Scientist: An arginine projects from a strand of Roundabout 1, from the coral Desmophyllum pertusum, close to a leucine. Our 92-residue minibinder lies across that patch.

The target is MAVPPQFTETLDRVIKVTYNSVASISCRVFGFPAPTIVWSRGLVSLPQGRTTITNGTLNISNFSPQDSGTYQCKATNKLGYVRALTTLIYAKPGKNQ

The starting binder is DDEFFSEENEKLFSEEDLEVLKALLEFIEEDDDFDEDSAIKLIAELFEIYLEEAEEEFDEDDEEAKEFKEKAYNFREEIKDYIRDYFDDDDQ

A model of the two together, with the target as the first chain:
């Protein structure tokens, strides 16, 4: 009947983000009751004014070098939690390969 | 060259956390755009996350927590030394 949280898609562990682009990372989870999803970044705040979280998807606009770091998705219901880490790394302008 | 991934160090963290660390190290080695300071900062930041999570599970005065922290700090320093050596060789 009740189901603890489980990731339905593997979260990429390292993502290279192009200069001044939108970083978009989705945390896809199944559970019953529906898990609550929280994004965080270690001991620092998510980029103020440039971050949105919708349906488990983290979006960071105008990604800049100071945003490089490790981000955490934690999905929790009353049966437990799962969590995954993804490291976003700033890519220099003009290098896309 | 994976001597710092000894059995003792691998017991400190979950299999998933070790895979995250390995993926980051592999990325640092594969990406020509990395510099030494950026790589060390990312490793230190990752270890802060690991340590913060572990501290939530230990009492502050727990002897087990003290041993965990000491071993984790030593492991982090081993990785930082590996990174420094990697970039020094790359400068040659």
């Amino acid at each position: 009947m009740a189901v603890p949280p489980q990731f339905t898609e593997t979260l990429d562990r390292v993502i290279k983000v192009t200069y001044n682009s939108v970083a978009s990372i989705s945390c896809r989870v199944f559970g019953f009751p529906a898990p609550t999803i929280v994004w965080s970044r270690g001991l620092v705040s998510l980029p103020q004014g440039r971050t949105t979280i919708t349906n488990g998807t983290l979006n960071i606009s105008n990604f800049s070098p100071q945003d490089s770091g490790t981000y955490q998705c934690k999905a929790t219901n009353k049966l437990g939690y799962v969590r995954a880490l993804t490291t976003l790394i700033y890519a220099k302008p003009g290098k896309n390969q | 060259d994976d001597e710092f991934f000894s059995e003792e160090n691998e017991k400190l963290f979950s299999e998933e956390d070790l895979e995250v660390l390995k993926a980051l190290l592999e990325f640092i080695e594969e990406d020509d755009d990395f510099d030494e300071d950026s790589a060390i900062k990312l490793i230190a930041e990752l270890f802060e996350i690991y340590l913060e999570e572990a501290e939530e599970e230990f009492d502050e005065d727990d002897e087990e927590a003290k041993e965990f922290k000491e071993k984790a700090y030593n492991f982090r320093e081993e990785i930082k030394d590996y990174i420094r050596d990697y970039f020094d060789d790359d400068d040659q």

How do they meet?

Colleague: The binder's second and third helices cover target Leu85, Thr70 and Ile89, while its acidic residues pair with target Arg13, Lys16, Arg41 and Arg83. Every structure and outcome here comes from computation, and no affinity is measured.

Scientist: The first trial changes binder isoleucine 49 to threonine, in the third helix. Is it predicted to bind better?

Colleague: No, far worse. Ile49 packs against target Gly42, Thr70 and Leu85, whereas the variant has no reliable placement. This design may depend on that hydrophobic cover, which the smaller, polar threonine reduces. We keep the starting binder as the working design.

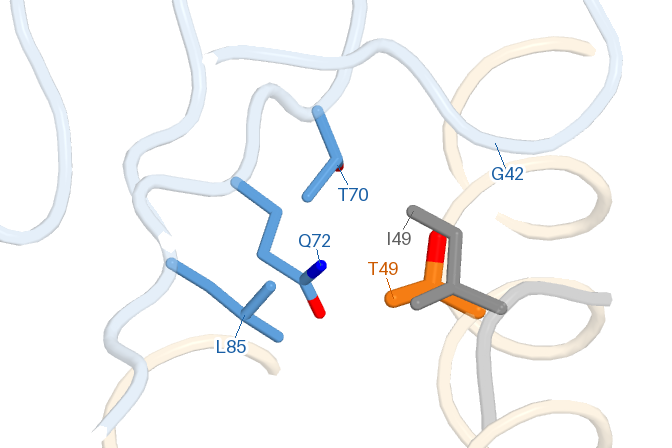
Isoleucine 49 to threonine near target Gly42, Thr70 and Leu85, with the old side chain gray, the new one orange and target residues blue. Only one of the repeated predictions is pictured each time, with dashes for its possible hydrogen bonds; the text goes by what most predictions agree on, which may be fewer bonds.

Scientist: Are alanine 23 to phenylalanine, leucine 42 to phenylalanine and glutamate 52 to aspartate likely to make it stickier?

Colleague: No, likely much less sticky. The original residues touch target Arg13, Ile89 and Leu43, respectively, and the variant finds no convincing pose. Two new rings could crowd the interface, but the edits' effects cannot be separated.

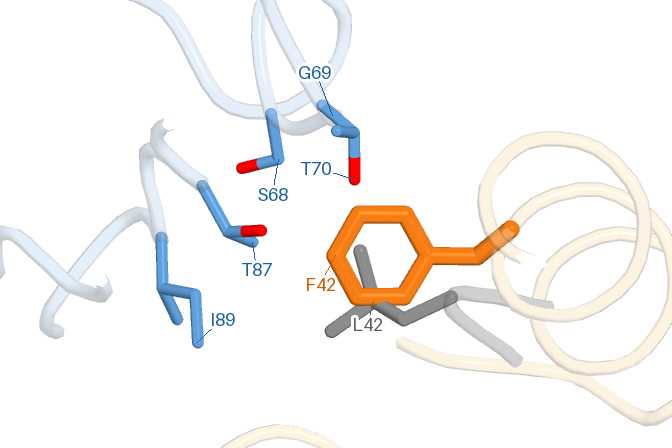
Leucine 42 to phenylalanine near target Ser68, Thr70 and Ile89.

Scientist: Do aspartate 33 to glycine, glutamate 45 to glutamine and glutamate 48 to tryptophan hurt binding?

Colleague: Yes, predicted binding suffers badly, and the pose becomes uncertain. Binder Asp33 and Glu45 originally form salt bridges with target Lys16 and Arg41, while Glu48 only grazes target Leu43. Removing three acids may weaken attraction to this basic surface.

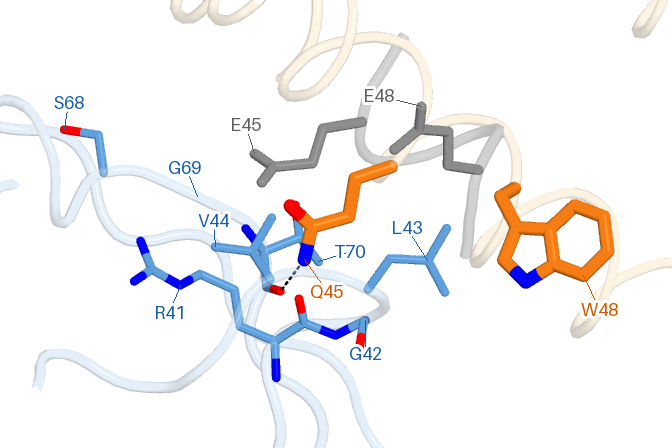
Glutamate 45 to glutamine and glutamate 48 to tryptophan near target Arg41, Leu43 and Thr70.

Scientist: Does it bind better with phenylalanine 27 to threonine, glutamate 45 to lysine and isoleucine 49 to threonine?

Colleague: No, it is predicted to be far worse, with no dependable pose. The ring that covers target Val14, Lys16 and Ile89 goes, and target Arg41's partner turns positive. The edit at 49 is damaging alone in this design, so the other two are hard to judge.

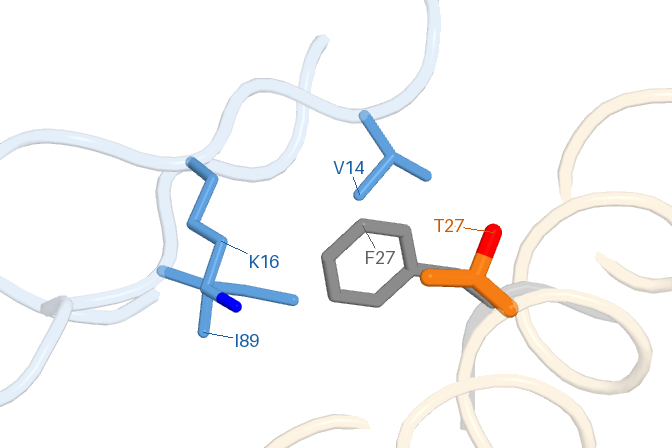
Phenylalanine 27 to threonine, laid onto the earlier pose, near target Val14, Lys16 and Ile89.

Scientist: Are aspartate 2 to proline, phenylalanine 34 to isoleucine and glutamate 60 to alanine, all in loops, likely to make it stickier?

Colleague: Yes, likely stickier. Binder Phe34 rests on target Ile89, but Ile34 makes no lasting contact, and positions 2 and 60 make none before or after. The contacts don't explain the gain. All three edits enter the working design.

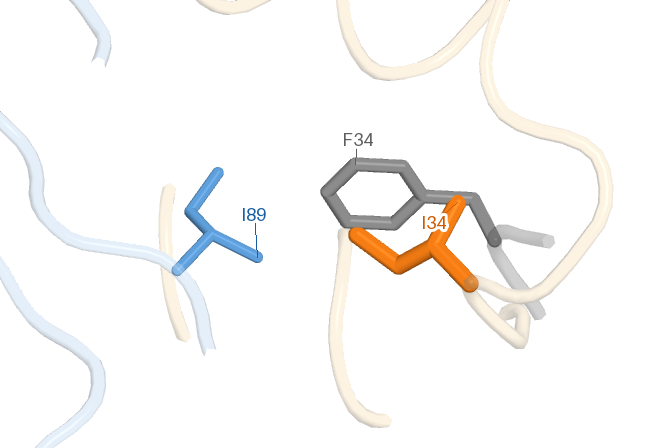
Phenylalanine 34 to isoleucine beside target Ile89.

Scientist: Do serine 14 to alanine, serine 38 to methionine and glutamate 53 to isoleucine hurt binding?

Colleague: No, they are predicted to help. In the third helix, Ile53 trades a salt bridge with target Arg83 for packing against Gln72, Arg83 and Leu85, and Met38 newly reaches target Ser68. Ala14 just brushes target Arg83, while binder Glu16 loses its pairing with target Arg13. Broader packing plausibly helps, since even arginine offers a hydrocarbon stem to lean on. No edit earns individual credit, and all three carry forward.

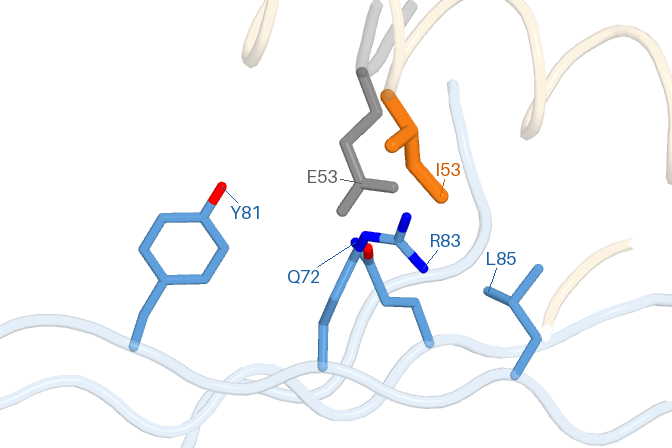
Glutamate 53 to isoleucine among target Gln72, Tyr81, Arg83 and Leu85.

Scientist: Does it bind better with aspartate 17 to asparagine, in the second helix?

Colleague: No, the prediction is worse. Asp17 forms a salt bridge with target Arg83, whereas neutral Asn17 merely skims target Leu85. Binder Glu56 picks up a bridge to that arginine, apparently without compensating. The two side chains are similar in size, which suggests the charge matters. Aspartate stays.

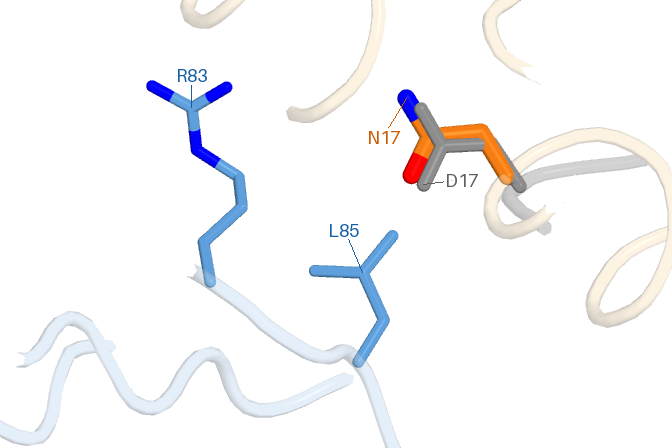
Aspartate 17 to asparagine near target Arg83 and Leu85.

Scientist: Is isoleucine 49 to threonine likely to make the current working design stickier?

Colleague: Yes, likely stickier, so it carries forward. Thr49 keeps target Gly42 and Thr70 but releases Leu85, as does binder Tyr50. Binder Glu45 gains packing on target Gly69 and a hydrogen bond to the Thr70 backbone, and binder Glu52 meets target Leu43. Perhaps, with Ile53 now covering Leu85, a smaller residue lets the helix settle closer. That is an inference, since several edits separate this background from the starting binder, where the same change does harm.

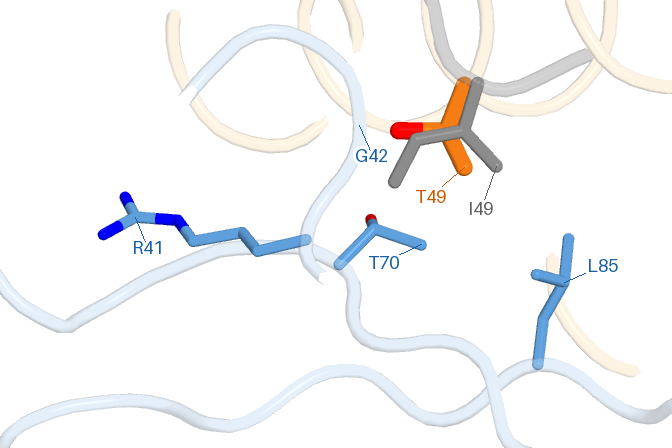
Isoleucine 49 to threonine near target Arg41, Gly42, Thr70 and Leu85.

Scientist: Does isoleucine 53 to leucine hurt binding?

Colleague: Yes, it hurts predicted binding. Leucine still touches target Arg83 and Leu85 but misses Gln72. Binder Thr49 shifts from target Gly42 toward Leu85, and binder Glu57 loses its bridge to target Arg83. Both side chains are equally large and hydrophobic, so branching near the backbone probably gives isoleucine the better fit. We keep it.

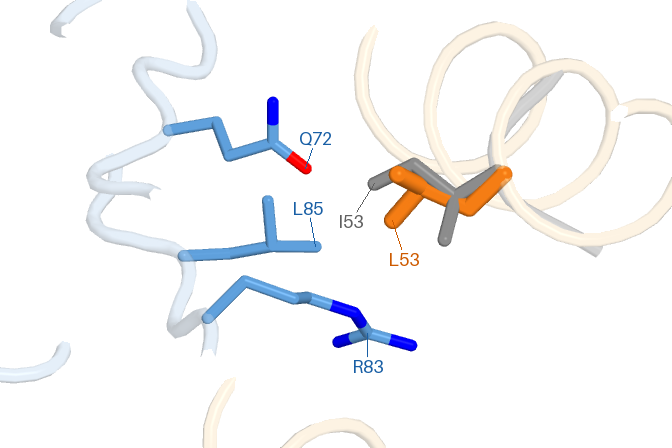
Isoleucine 53 to leucine beside target Gln72, Arg83 and Leu85.

Scientist: Does it bind better with arginine 76 to lysine, in the fourth helix?

Colleague: No, it is predicted to bind about the same. Neither residue holds a contact with the target, and the positive charge remains. The working design is unchanged.

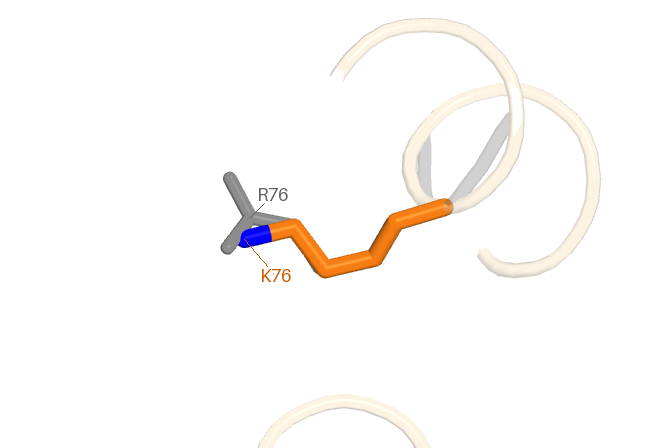
Arginine 76 to lysine, with no target residue close enough to draw.

Scientist: Are glutamate 45 to aspartate, glutamate 52 to asparagine and alanine 72 to leucine likely to make it stickier?

Colleague: No, likely less sticky. Asp45 preserves the contacts with target Arg41, Gly69 and Thr70, but Asn52 only grazes target Gly42 and Leu43. Position 72, in the binder's fourth helix, stays clear of the target. Binder Met38 and Leu42 leave target Ser68, and binder Thr49 leaves target Gly42. The third helix may sit less well, though no single cause is isolated. None is kept.

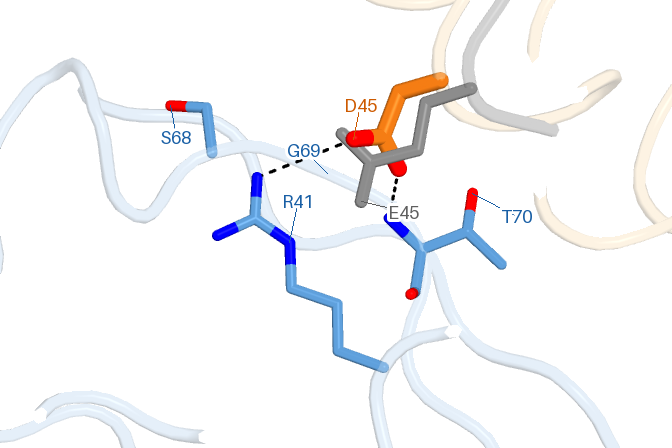
Glutamate 45 to aspartate near target Arg41, Gly69 and Thr70.

Scientist: Do aspartate 31 to serine, glutamate 52 to asparagine and aspartate 85 to glutamate hurt binding?

Colleague: No, predicted binding is essentially unchanged. Ser31 gives up a salt bridge with target Lys16, Asn52 still packs on target Leu43, and binder position 85 remains off the interface. Packing on a leucine needs no charge, which may explain the tolerance at 52. We keep the working design.

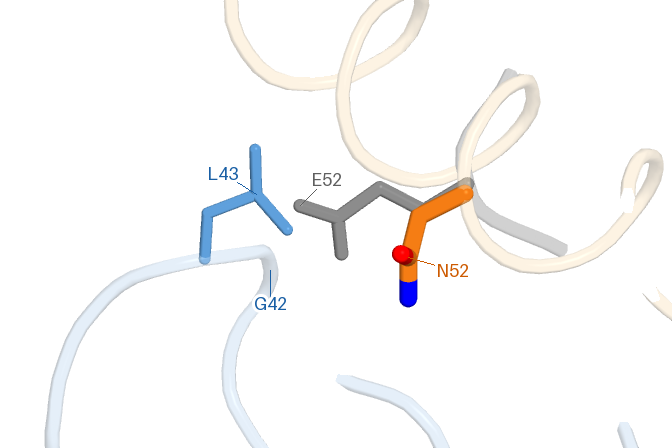
Glutamate 52 to asparagine beside target Gly42 and Leu43.

Scientist: Does it bind better with aspartate 31 to serine alone?

Colleague: No, about the same in the prediction, so it is not adopted. This loop position loses its bridge to target Lys16, while binder Asp33 and Ile34 gain contacts with target Ala91 and Ile89. Asp33 also pairs with that lysine, which may make Asp31 dispensable.

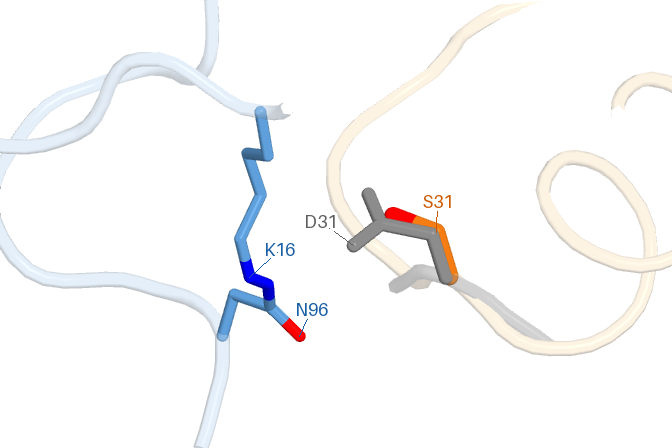
Aspartate 31 to serine near target Lys16 and Asn96.

Scientist: Are phenylalanine 27 to threonine, glutamate 45 to aspartate and glutamate 52 to asparagine likely to make it stickier?

Colleague: No, likely unchanged, and none carries forward. Thr27 keeps only target Val14, but binder Leu24 and Ile34 reach target Thr87 and Ile89, perhaps compensating. Asp45 loses target Arg41 while retaining Gly69 and the Thr70 backbone bond, and Asn52 holds target Leu43. Tolerance of these two edits here casts suspicion on alanine 72 to leucine in their earlier trial, without proving it responsible.

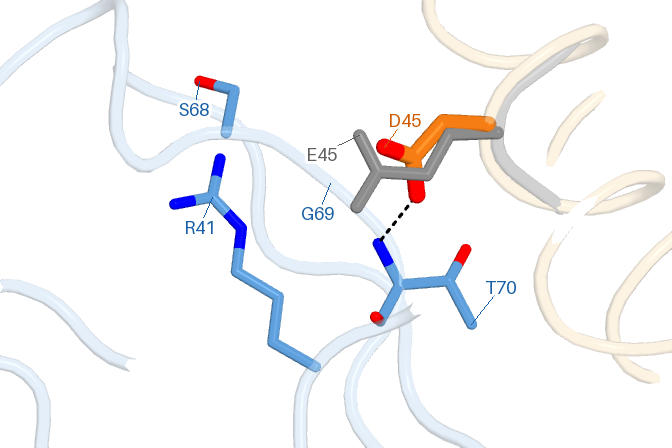
Glutamate 45 to aspartate near target Arg41, Ser68, Gly69 and Thr70.

Scientist: Does aspartate 31 to phenylalanine hurt binding?

Colleague: Yes, predicted binding falls sharply. The ring packs against target Lys16 in place of the salt bridge, and binder Asp17, Glu19 and Val20 lose target Arg83, Arg13 and Leu85, respectively. Since serine is tolerated, lost charge is an unlikely explanation on its own. The bulky ring may dislodge the second helix. Asp31 stays.

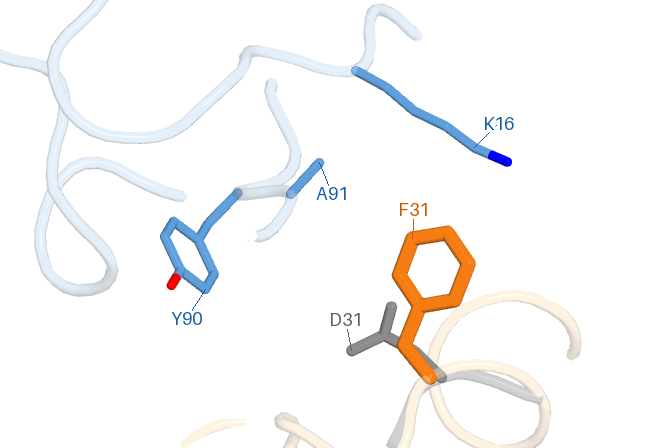
Aspartate 31 to phenylalanine near target Lys16, Tyr90 and Ala91, with the old binder laid onto the new pose.

Scientist: Does it bind better with glutamate 19 to lysine, leucine 46 to proline and isoleucine 53 to proline?

Colleague: No, it is predicted to be far worse, and the binder shifts. Lys19 gives up target Arg13 and just brushes Val14, Pro46 scarcely reaches target Thr70, and Pro53 loses the packing on target Gln72, Arg83 and Leu85. Prolines break helical hydrogen bonds, and lysine could repel Arg13, so several causes are plausible. All three are dropped.

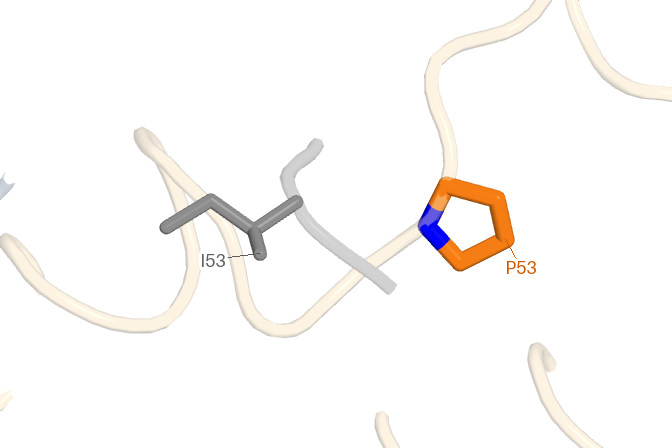
Isoleucine 53 to proline, with the old binder laid onto the new pose and no target residue close enough to draw.

Scientist: Are aspartate 31 to serine, methionine 38 to leucine and glutamate 57 to aspartate likely to make it stickier?

Colleague: No, likely far less sticky. Ser31 again loses target Lys16, and Leu38 leaves target Ser68, barely reaching Ile89. In the third helix, Glu57 packs on and hydrogen-bonds to target Tyr81 and pairs with Arg83, but Asp57 does none of this. The serine edit is harmless alone, so shorter reach at 38, 57 or both is the likelier cause. None is kept.

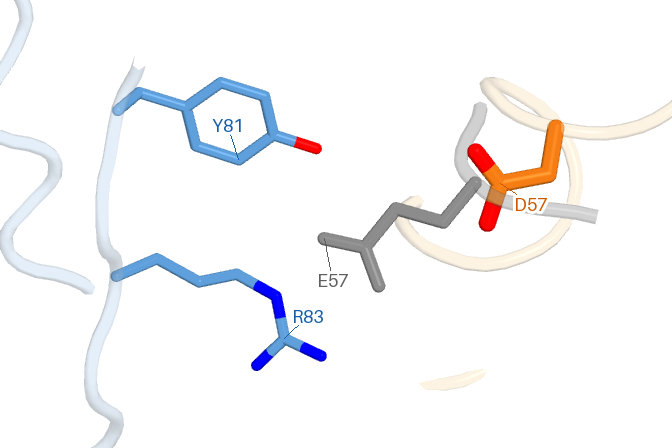
Glutamate 57 to aspartate near target Tyr81 and Arg83.

Scientist: Which design comes out best overall?

Colleague: The one carrying Pro2, Ala14, Ile34, Met38, Thr49, Ile53 and Ala60. It is predicted to bind far better than the start, with a confidently modelled interface.

Its sequence is DPEFFSEENEKLFAEEDLEVLKALLEFIEEDDDIDEDMAIKLIAELFETYLEIAEEEFDADDEEAKEFKEKAYNFREEIKDYIRDYFDDDDQ

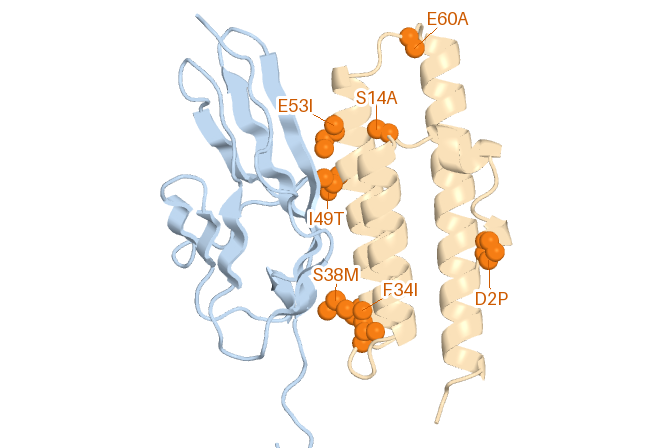
The final complex, with the target pale blue, the binder pale orange and side chains that differ from the start as orange spheres.

Scientist: So what does this target want from a binder?

Colleague: The predictions favor close packing bordered by acidic residues. Single edits support isoleucine at binder position 53, against target Gln72, Arg83 and Leu85, and a negative charge at 17, facing Arg83. They favor threonine at 49, over target Gly42 and Thr70, in the remodelled interface, but isoleucine in the starting one.

Grouped edits point more tentatively to long side chains at binder positions 38 and 57, methionine reaching target Ser68 and glutamate reaching Tyr81 and Arg83, and to an acid at 45 near target Arg41 and the Thr70 backbone. Binder positions 27, 31 and 52 allow some smaller polar replacements. The predictions argue against a bulky ring at 31 and, less directly, against added rings at 23 and 42, prolines in the third helix, and lysines facing the target's arginines at 19 and 45.